# Designing a minibinder against RecX

A lone tyrosine is the only aromatic residue at this site on the bacterial regulatory protein RecX. The rest of the site, mostly helical, mixes leucines and other nonpolar residues with charged and polar ones.

Target sequence: MGGRSAKGRGSGRGRKEHDPDEERREAKEYALLLLSYRMRSEAETRERLSRRGYAPDLIAATVLDLSRVGLLDDREFSRGWIRNRLATNPAGRRVIRLELGRKGIDAAIIDEALREIENEYDERALAMRVARKKIGQYGGLDRGIVRRRLVALLARRGFEYGVIEEVVRELLEPEQGG

The starting design is a 72-residue minibinder: SRENFIFLGRILAGIAKLFEPEDAVVNFANVLNFAKKVLSKEGYEELVKIAEEILKKNGLDVEKFRKLLKES

Predicted complex (target, then binder):
Amino acid sequence: MGGRSAKGRGSGRGRKEHDPDEERREAKEYALLLLSYRMRSEAETRERLSRRGYAPDLIAATVLDLSRVGLLDDREFSRGWIRNRLATNPAGRRVIRLELGRKGIDAAIIDEALREIENEYDERALAMRVARKKIGQYGGLDRGIVRRRLVALLARRGFEYGVIEEVVRELLEPEQGG
Amino acid sequence: SRENFIFLGRILAGIAKLFEPEDAVVNFANVLNFAKKVLSKEGYEELVKIAEEILKKNGLDVEKFRKLLKES
């Protein structure tokens, strides 16, 4: 049955259309191009190779080769992603878990990465920063309305309820003498 | 940036292990051509030195690498 060439091969090396060694080299080269722009998860790399048209067995071998030499590492990807995510637009653990899960990161790796940010970042401090930035827009509003809006904001950003309660209580606690 | 510099260095080390020697040298040159666009002049020059060290350590053709860089 007529084989299908992936495309435009047959020059330079004089190889047949389905030369497995040339296809393996091409897949690695394409993956390197992707990685030259930024670090990527294994799942994203597999998806991009699949969309390029490579067969599943070749994709698995390519991802394995890249992982073995340290060019794919979901643990390192997750740590870097969290650091950037929190620096750009702070969020709580629930949102971080959801977003990394959507990127195909294994749950154990996500949990490890979140434990590591606990030592670098304080979720309460992040929630306080988000709330303080927003509360200035609520001038003149009833305290009950402000409380409800802050709680909703912090919940949407993925902060734990205990943290939300502490932050909102502190910000809306009557100031002494002022 | 420094983050780009460190990551590009890791890509070079990976290439030396992923490819046949001739293809590795060509891909080293390709990475350096990309690096020229995203690194400072000083960062690029330092990465070239690191690339030559990696090529030498792996028994790869440094002179071919230099020639490919001059041609691009």

All structures and binding effects here come from computer modelling, and none is measured. Each mutant is made from the running best and compared with it, and substitutions always refer to the binder.

At the start, the binder's first helix lies along the target's L32, L35, V69 and L71. A loop leads into its second helix, where F34 meets the target's tyrosine, Y37.

## Mutant 1

Q: What does R10K do in the first helix?

A: This mutant is expected to be a much stronger binder, and it becomes the running best. Like arginine, lysine forms a salt bridge with target E76 and a hydrogen bond to the backbone of target G70. It also rests against target L71, while binder L8 gains contact with target S36. The slimmer side chain may let the helix settle closer, though these modest changes hardly explain so large a gain.

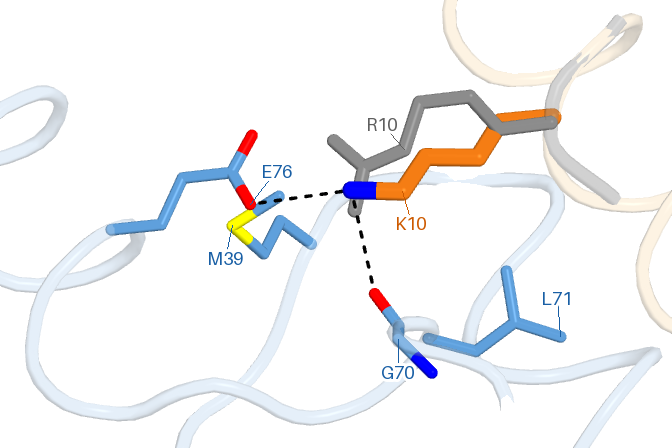
R10K near target M39, G70, L71 and E76, with the old side chain in gray, the new one in orange and target residues in blue. The close-ups each come from a single predicted structure, whose polar contacts are dashed; the text goes by what most predictions agree on, which may be fewer bonds.

## Mutant 2

Q: How does F28I+V38T+S40T fare?

A: The model predicts a stronger binder, so all three substitutions are carried forward. Positions 28 and 38 lie in the binder's second helix and 40 in a loop, and none holds a lasting contact with RecX before or after. Binder I11 even loses a contact with target S36. The contacts do not explain the gain, and no single substitution can take the credit.

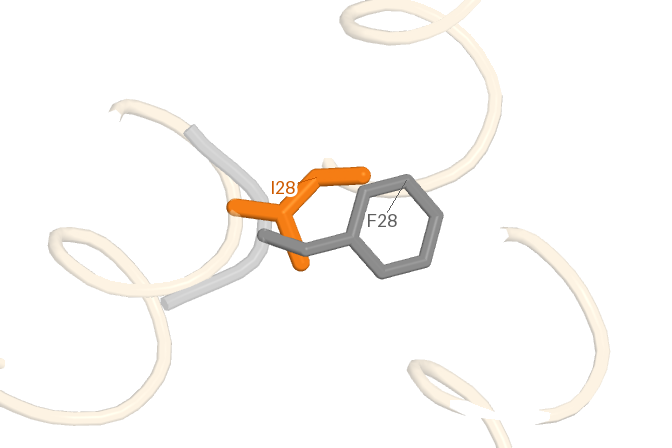
F28I, with no target residue near enough to draw.

## Mutant 3

Q: What follows from V31E in the second helix?

A: A weaker binder is expected, and the running best stays. Valine only grazes target S36, whereas glutamate hydrogen-bonds to it. However, binder F7, L8 and I11 lose contact with target L71, S36 and L35, respectively. The longer, charged side chain probably disturbs the first helix's packing, which costs more than the hydrogen bond returns.

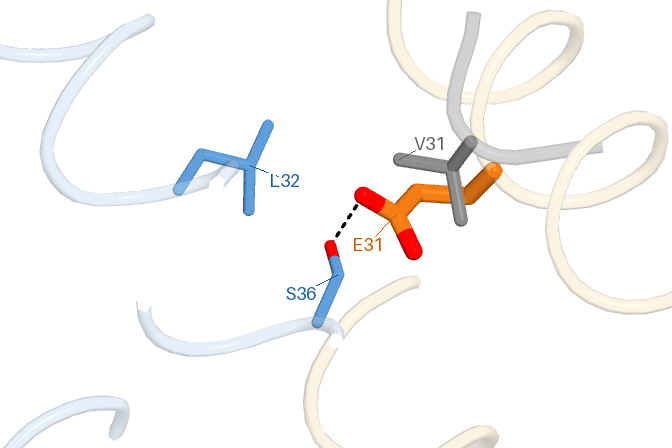
V31E beside target L32 and S36.

## Mutant 4

Q: What is the effect of L8D+V31E+L32I?

A: Predicted binding is weaker, so the set is dropped. Binder E31 again hydrogen-bonds to target S36, D8 gives up the leucine's contact with that serine, and binder position 32 stays off the interface.

The binder also sits differently. Its R2 reaches the target's S36 and L35 backbone, and its N27 meets target L32, but its F7 leaves target L35, M39 and L71. Losing that nonpolar packing plausibly outweighs the additions, although V31E is unfavorable even alone.

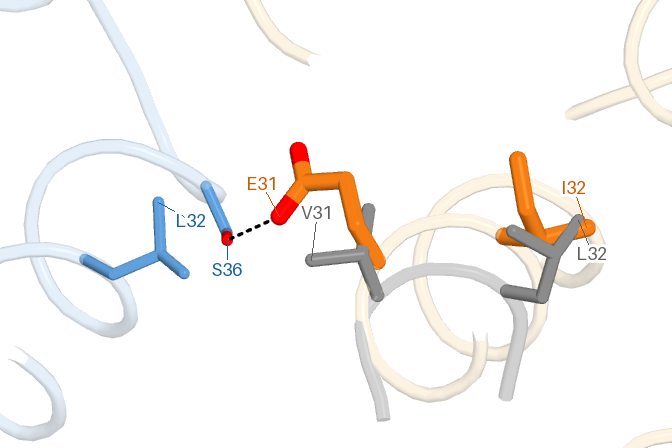
V31E and L32I, shown with the target's L32 and S36.

## Mutant 5

Q: What happens with N33K in the second helix?

A: Expected binding is essentially unchanged, and N33 is retained. Neither side chain engages RecX, so the added charge apparently has no partner there.

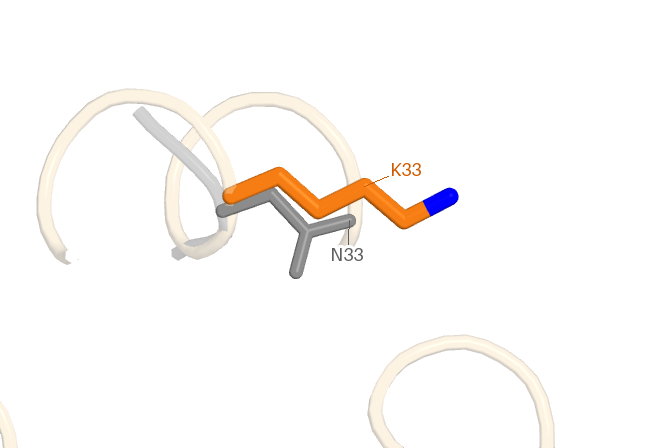
N33K, with no target residue within drawing range.

## Mutant 6

Q: What does K10R, restoring the original residue, do?

A: The two designs are predicted to bind comparably, and K10 stays. In the running best, lysine's only persistent contact is now the salt bridge with target E76. Arginine keeps it and adds the hydrogen bond to the target's G70 backbone. The large advantage of lysine in mutant 1 does not recur, so it may depend on the surrounding sequence or reflect variability in the prediction.

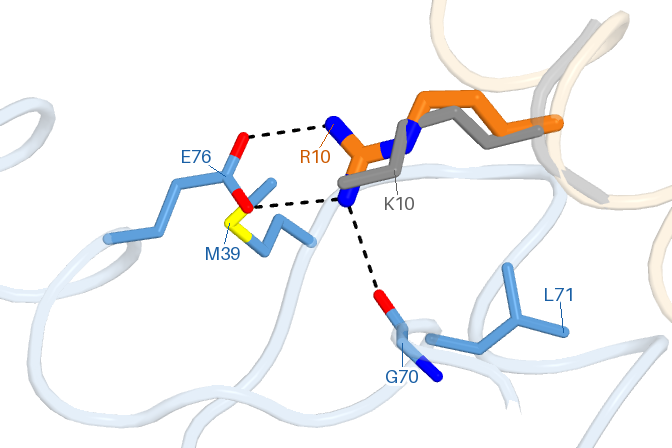
K10R among target M39, G70, L71 and E76.

## Mutant 7

Q: How does V26K+V31E+N33K compare?

A: It is expected to be a weaker binder and is set aside. Neither new lysine in the second helix engages the target. Binder E31 hydrogen-bonds to target S36, while binder F7, L8 and I11 lose the same contacts as in mutant 3. That repeated pattern points to V31E as the likely cause.

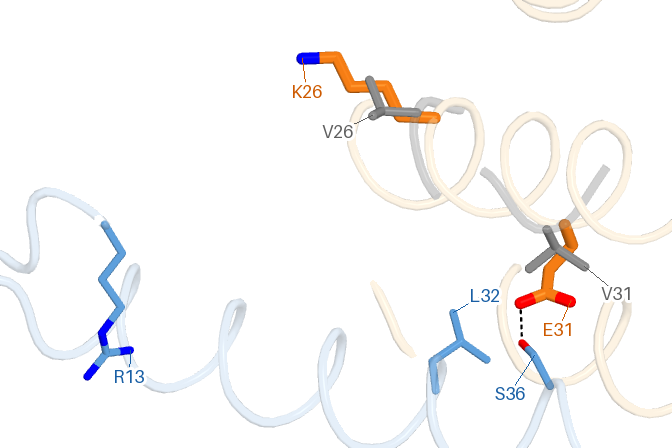
V31E and V26K with target R13, L32 and S36.

## Mutant 8

Q: What comes of E22Y, at the start of the second helix?

A: The prediction shows no clear difference, so E22 remains. Neither glutamate nor tyrosine stays in contact with RecX, and the ring seems to find no surface to cover.

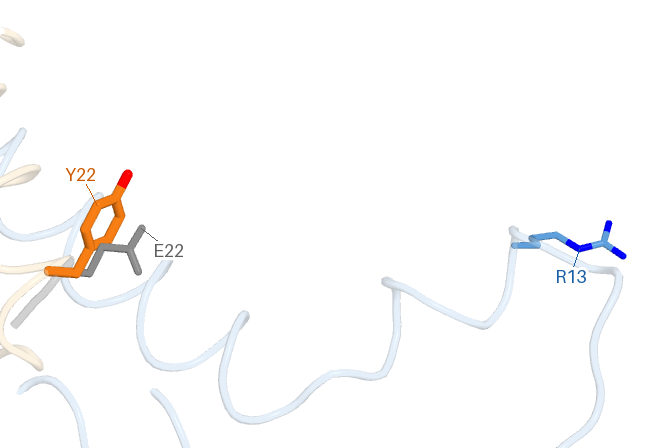
E22Y and target R13.

## Mutant 9

Q: What does F7H+E20T+F34Y do?

A: The result is expected to be a weaker binder, and none of the three is kept. Binder F7 nestles among target L35, R38, M39 and L71. Histidine keeps R38 and M39 and hydrogen-bonds to the L35 backbone, but loses the packing against both leucines.

Binder Y34 touches target S36 and Y37 as phenylalanine does, loop position 20 remains uninvolved, and binder N27 gains contact with target L32. A smaller, more polar ring in a largely nonpolar niche makes F7H the likeliest cause, though it is not tested alone.

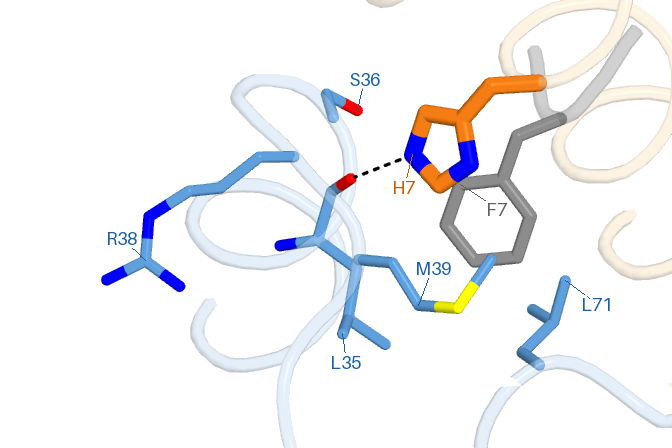
F7H with target L35, S36, R38, M39 and L71.

## Mutant 10

Q: What is the effect of E22D?

A: Modelled binding holds level, and the running best stands. Aspartate keeps the charge on a shorter side chain and, like glutamate, forms no lasting contact with the target.

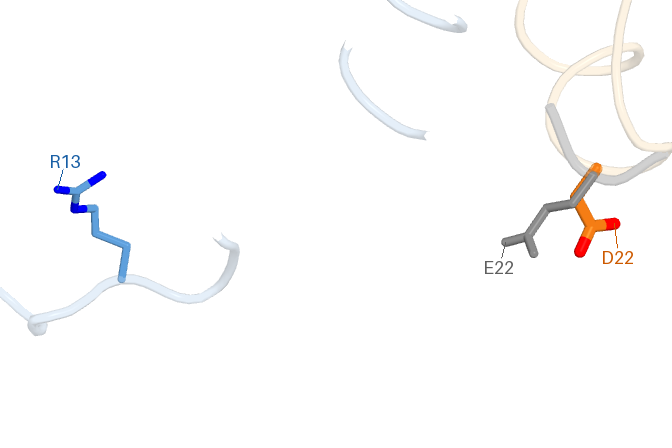
E22D and target R13.

## Mutant 11

Q: How does L18Q+F19Q+V31I fare?

A: A much weaker binder is expected, and the mutant is discarded. The model cannot place it reliably, so its contacts are unknown. In the running best, binder L18 ends the first helix against target K28, D65 and V69, with a backbone hydrogen bond to K28. Binder F19, in the loop, lies against target R25, K28, E29 and L32.

Even charged residues offer nonpolar carbon along their side chains, and two polar glutamines probably cover this surface poorly. V31I, which enlarges a residue that just brushes target S36, may also contribute.

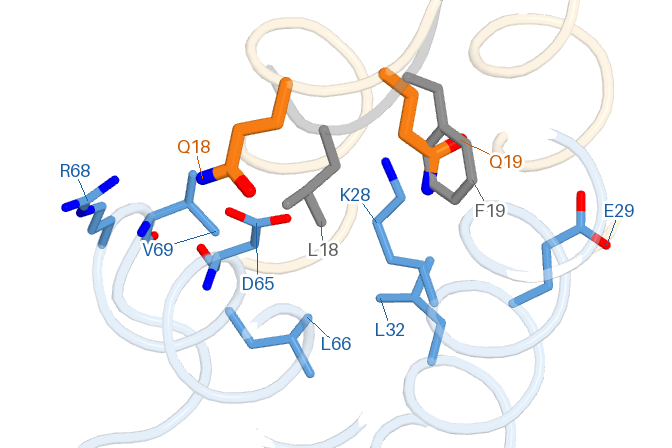
F19Q and L18Q laid onto the earlier design's pose, near target K28, E29, L32, D65 and V69.

## Mutant 12

Q: What happens with E22Q?

A: This mutant is expected to be neither a stronger nor a weaker binder, and it is not adopted. Glutamine removes the charge and makes no persistent contact with RecX. Together with E22Y and E22D, this suggests a tolerant position.

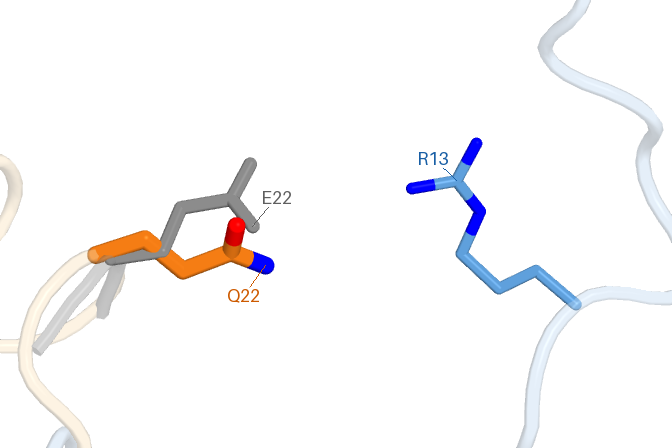
E22Q and target R13.

## Mutant 13

Q: What follows from K10I?

A: The model expects a weaker binder, so lysine stays. Isoleucine cannot form the salt bridge with target E76 and only skims target G70 and L71. Binder F7 also loses contact with L71. Since lysine and arginine both reach E76, a long, positive side chain appears to be what matters.

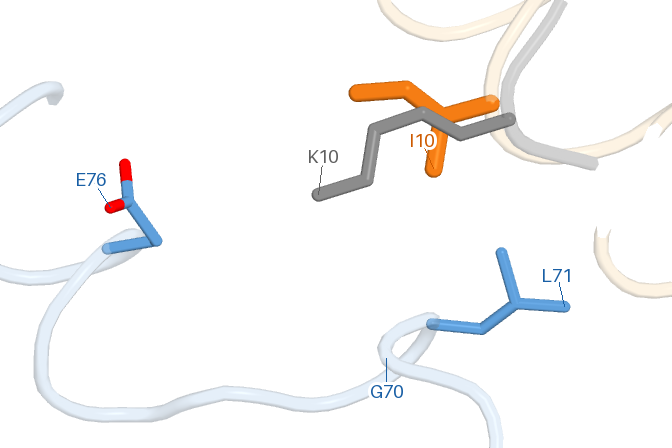
K10I near target G70, L71 and E76.

## Mutant 14

Q: How does K10M+E20D+E22R compare?

A: Binding is predicted to weaken, leaving the running best in place. Methionine is long and flexible but uncharged, so the salt bridge with target E76 gives way to faint contact with target G70 and L71. Binder positions 20 and 22 remain off the interface. The lost salt bridge is the probable cause, in line with K10I.

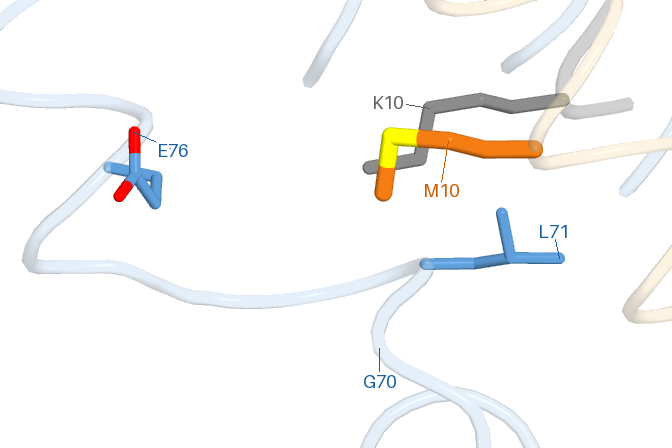
K10M near target G70, L71 and E76.

## Mutant 15

Q: What does E20D+E22L+N27S do?

A: It is expected to be a weaker binder and is not carried forward. In the second helix, binder N27 both hydrogen-bonds to target E29 and lies against it. The shorter serine keeps only the hydrogen bond. Binder positions 20 and 22 still do not engage RecX, while binder K10 gains contact with target L71. Reduced packing at E29 may matter, but the three substitutions cannot be separated.

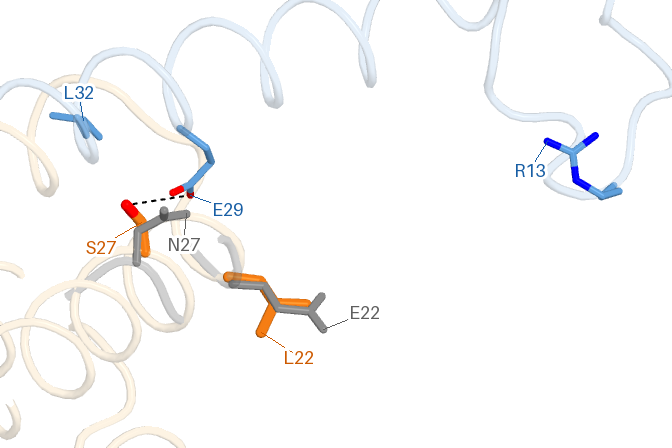
N27S and E22L with target R13, E29 and L32.

## Mutant 16

Q: What is the effect of F19Y in the loop?

A: The prediction is a much weaker binder, so F19 is retained. No dependable bound arrangement emerges, although tyrosine adds only a hydroxyl. Phenylalanine fits among target R25, K28, E29 and L32, where the hydroxyl may lack room or be buried without a suitable partner. This single substitution shows how sensitive the prediction is to position 19.

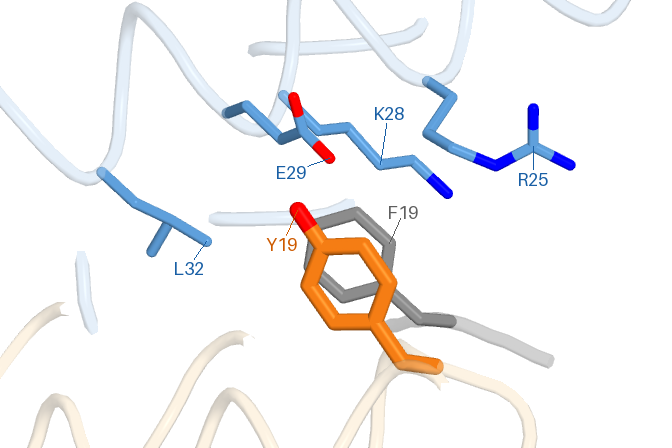
F19Y among target R25, K28, E29 and L32.

## Mutant 17

Q: How does L8F+I15R+N27T fare?

A: This mutant is expected to be a much weaker binder and is dropped. Its placement is too uncertain to read contacts from. In the running best, binder L8 touches target S36, I15 meets target L32, and N27 hydrogen-bonds to target E29. Putting a charged arginine against a leucine is a plausible cause, but the bulkier F8 and shorter, branched T27 could share responsibility.

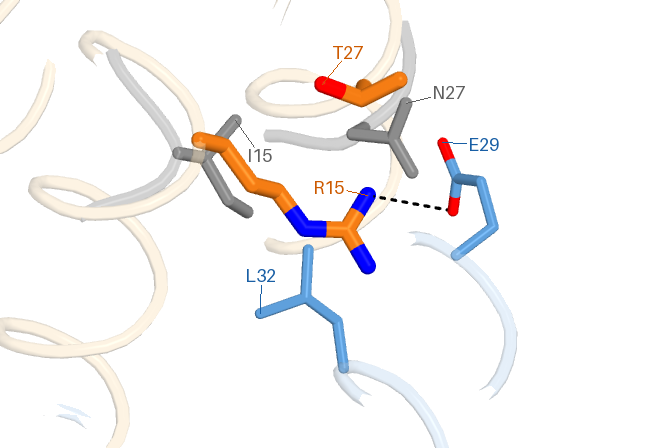
I15R and N27T near target E29 and L32.

## The overall best

Mutant 2 is the overall best, carrying R10K+F28I+V38T+S40T. It is expected to be a much stronger binder than the starting design, and its interface is modelled with confidence.

Final sequence: SRENFIFLGKILAGIAKLFEPEDAVVNIANVLNFAKKTLTKEGYEELVKIAEEILKKNGLDVEKFRKLLKES

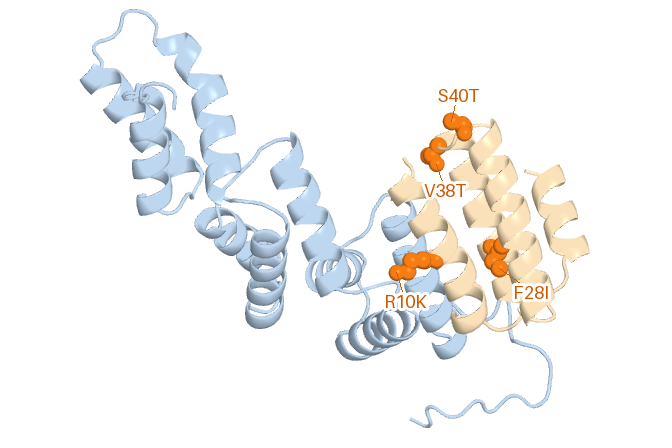
The final complex, with the target in pale blue, the binder in pale orange and side chains that differ from the start as orange spheres.

## What RecX wants from a binder

The predictions favor a nonpolar face along the binder's first helix. F7 and I11 cover target L35 and L71, I15 meets target L32, and L18 meets target K28 and V69. Just beyond, they favor phenylalanine at binder position 19, the clearest single requirement. Support for F7, I15 and L18 comes from combined substitutions, and I11 is never varied.

At binder position 10, they favor lysine or arginine to pair with target E76. On the second helix, the best design keeps N27 against target E29, a small nonpolar V31 near target S36, and an aromatic F34 against target Y37. Binder positions 22 and 33 tolerate the single substitutions tried.

The predictions argue against tyrosine at binder position 19, glutamate at 31, an uncharged residue at 10 and, more tentatively, polar residues on the nonpolar face. Above all, they favor preserving close packing: wherever a new hydrogen bond comes with lost nonpolar contacts here, the expected result is a weaker binder.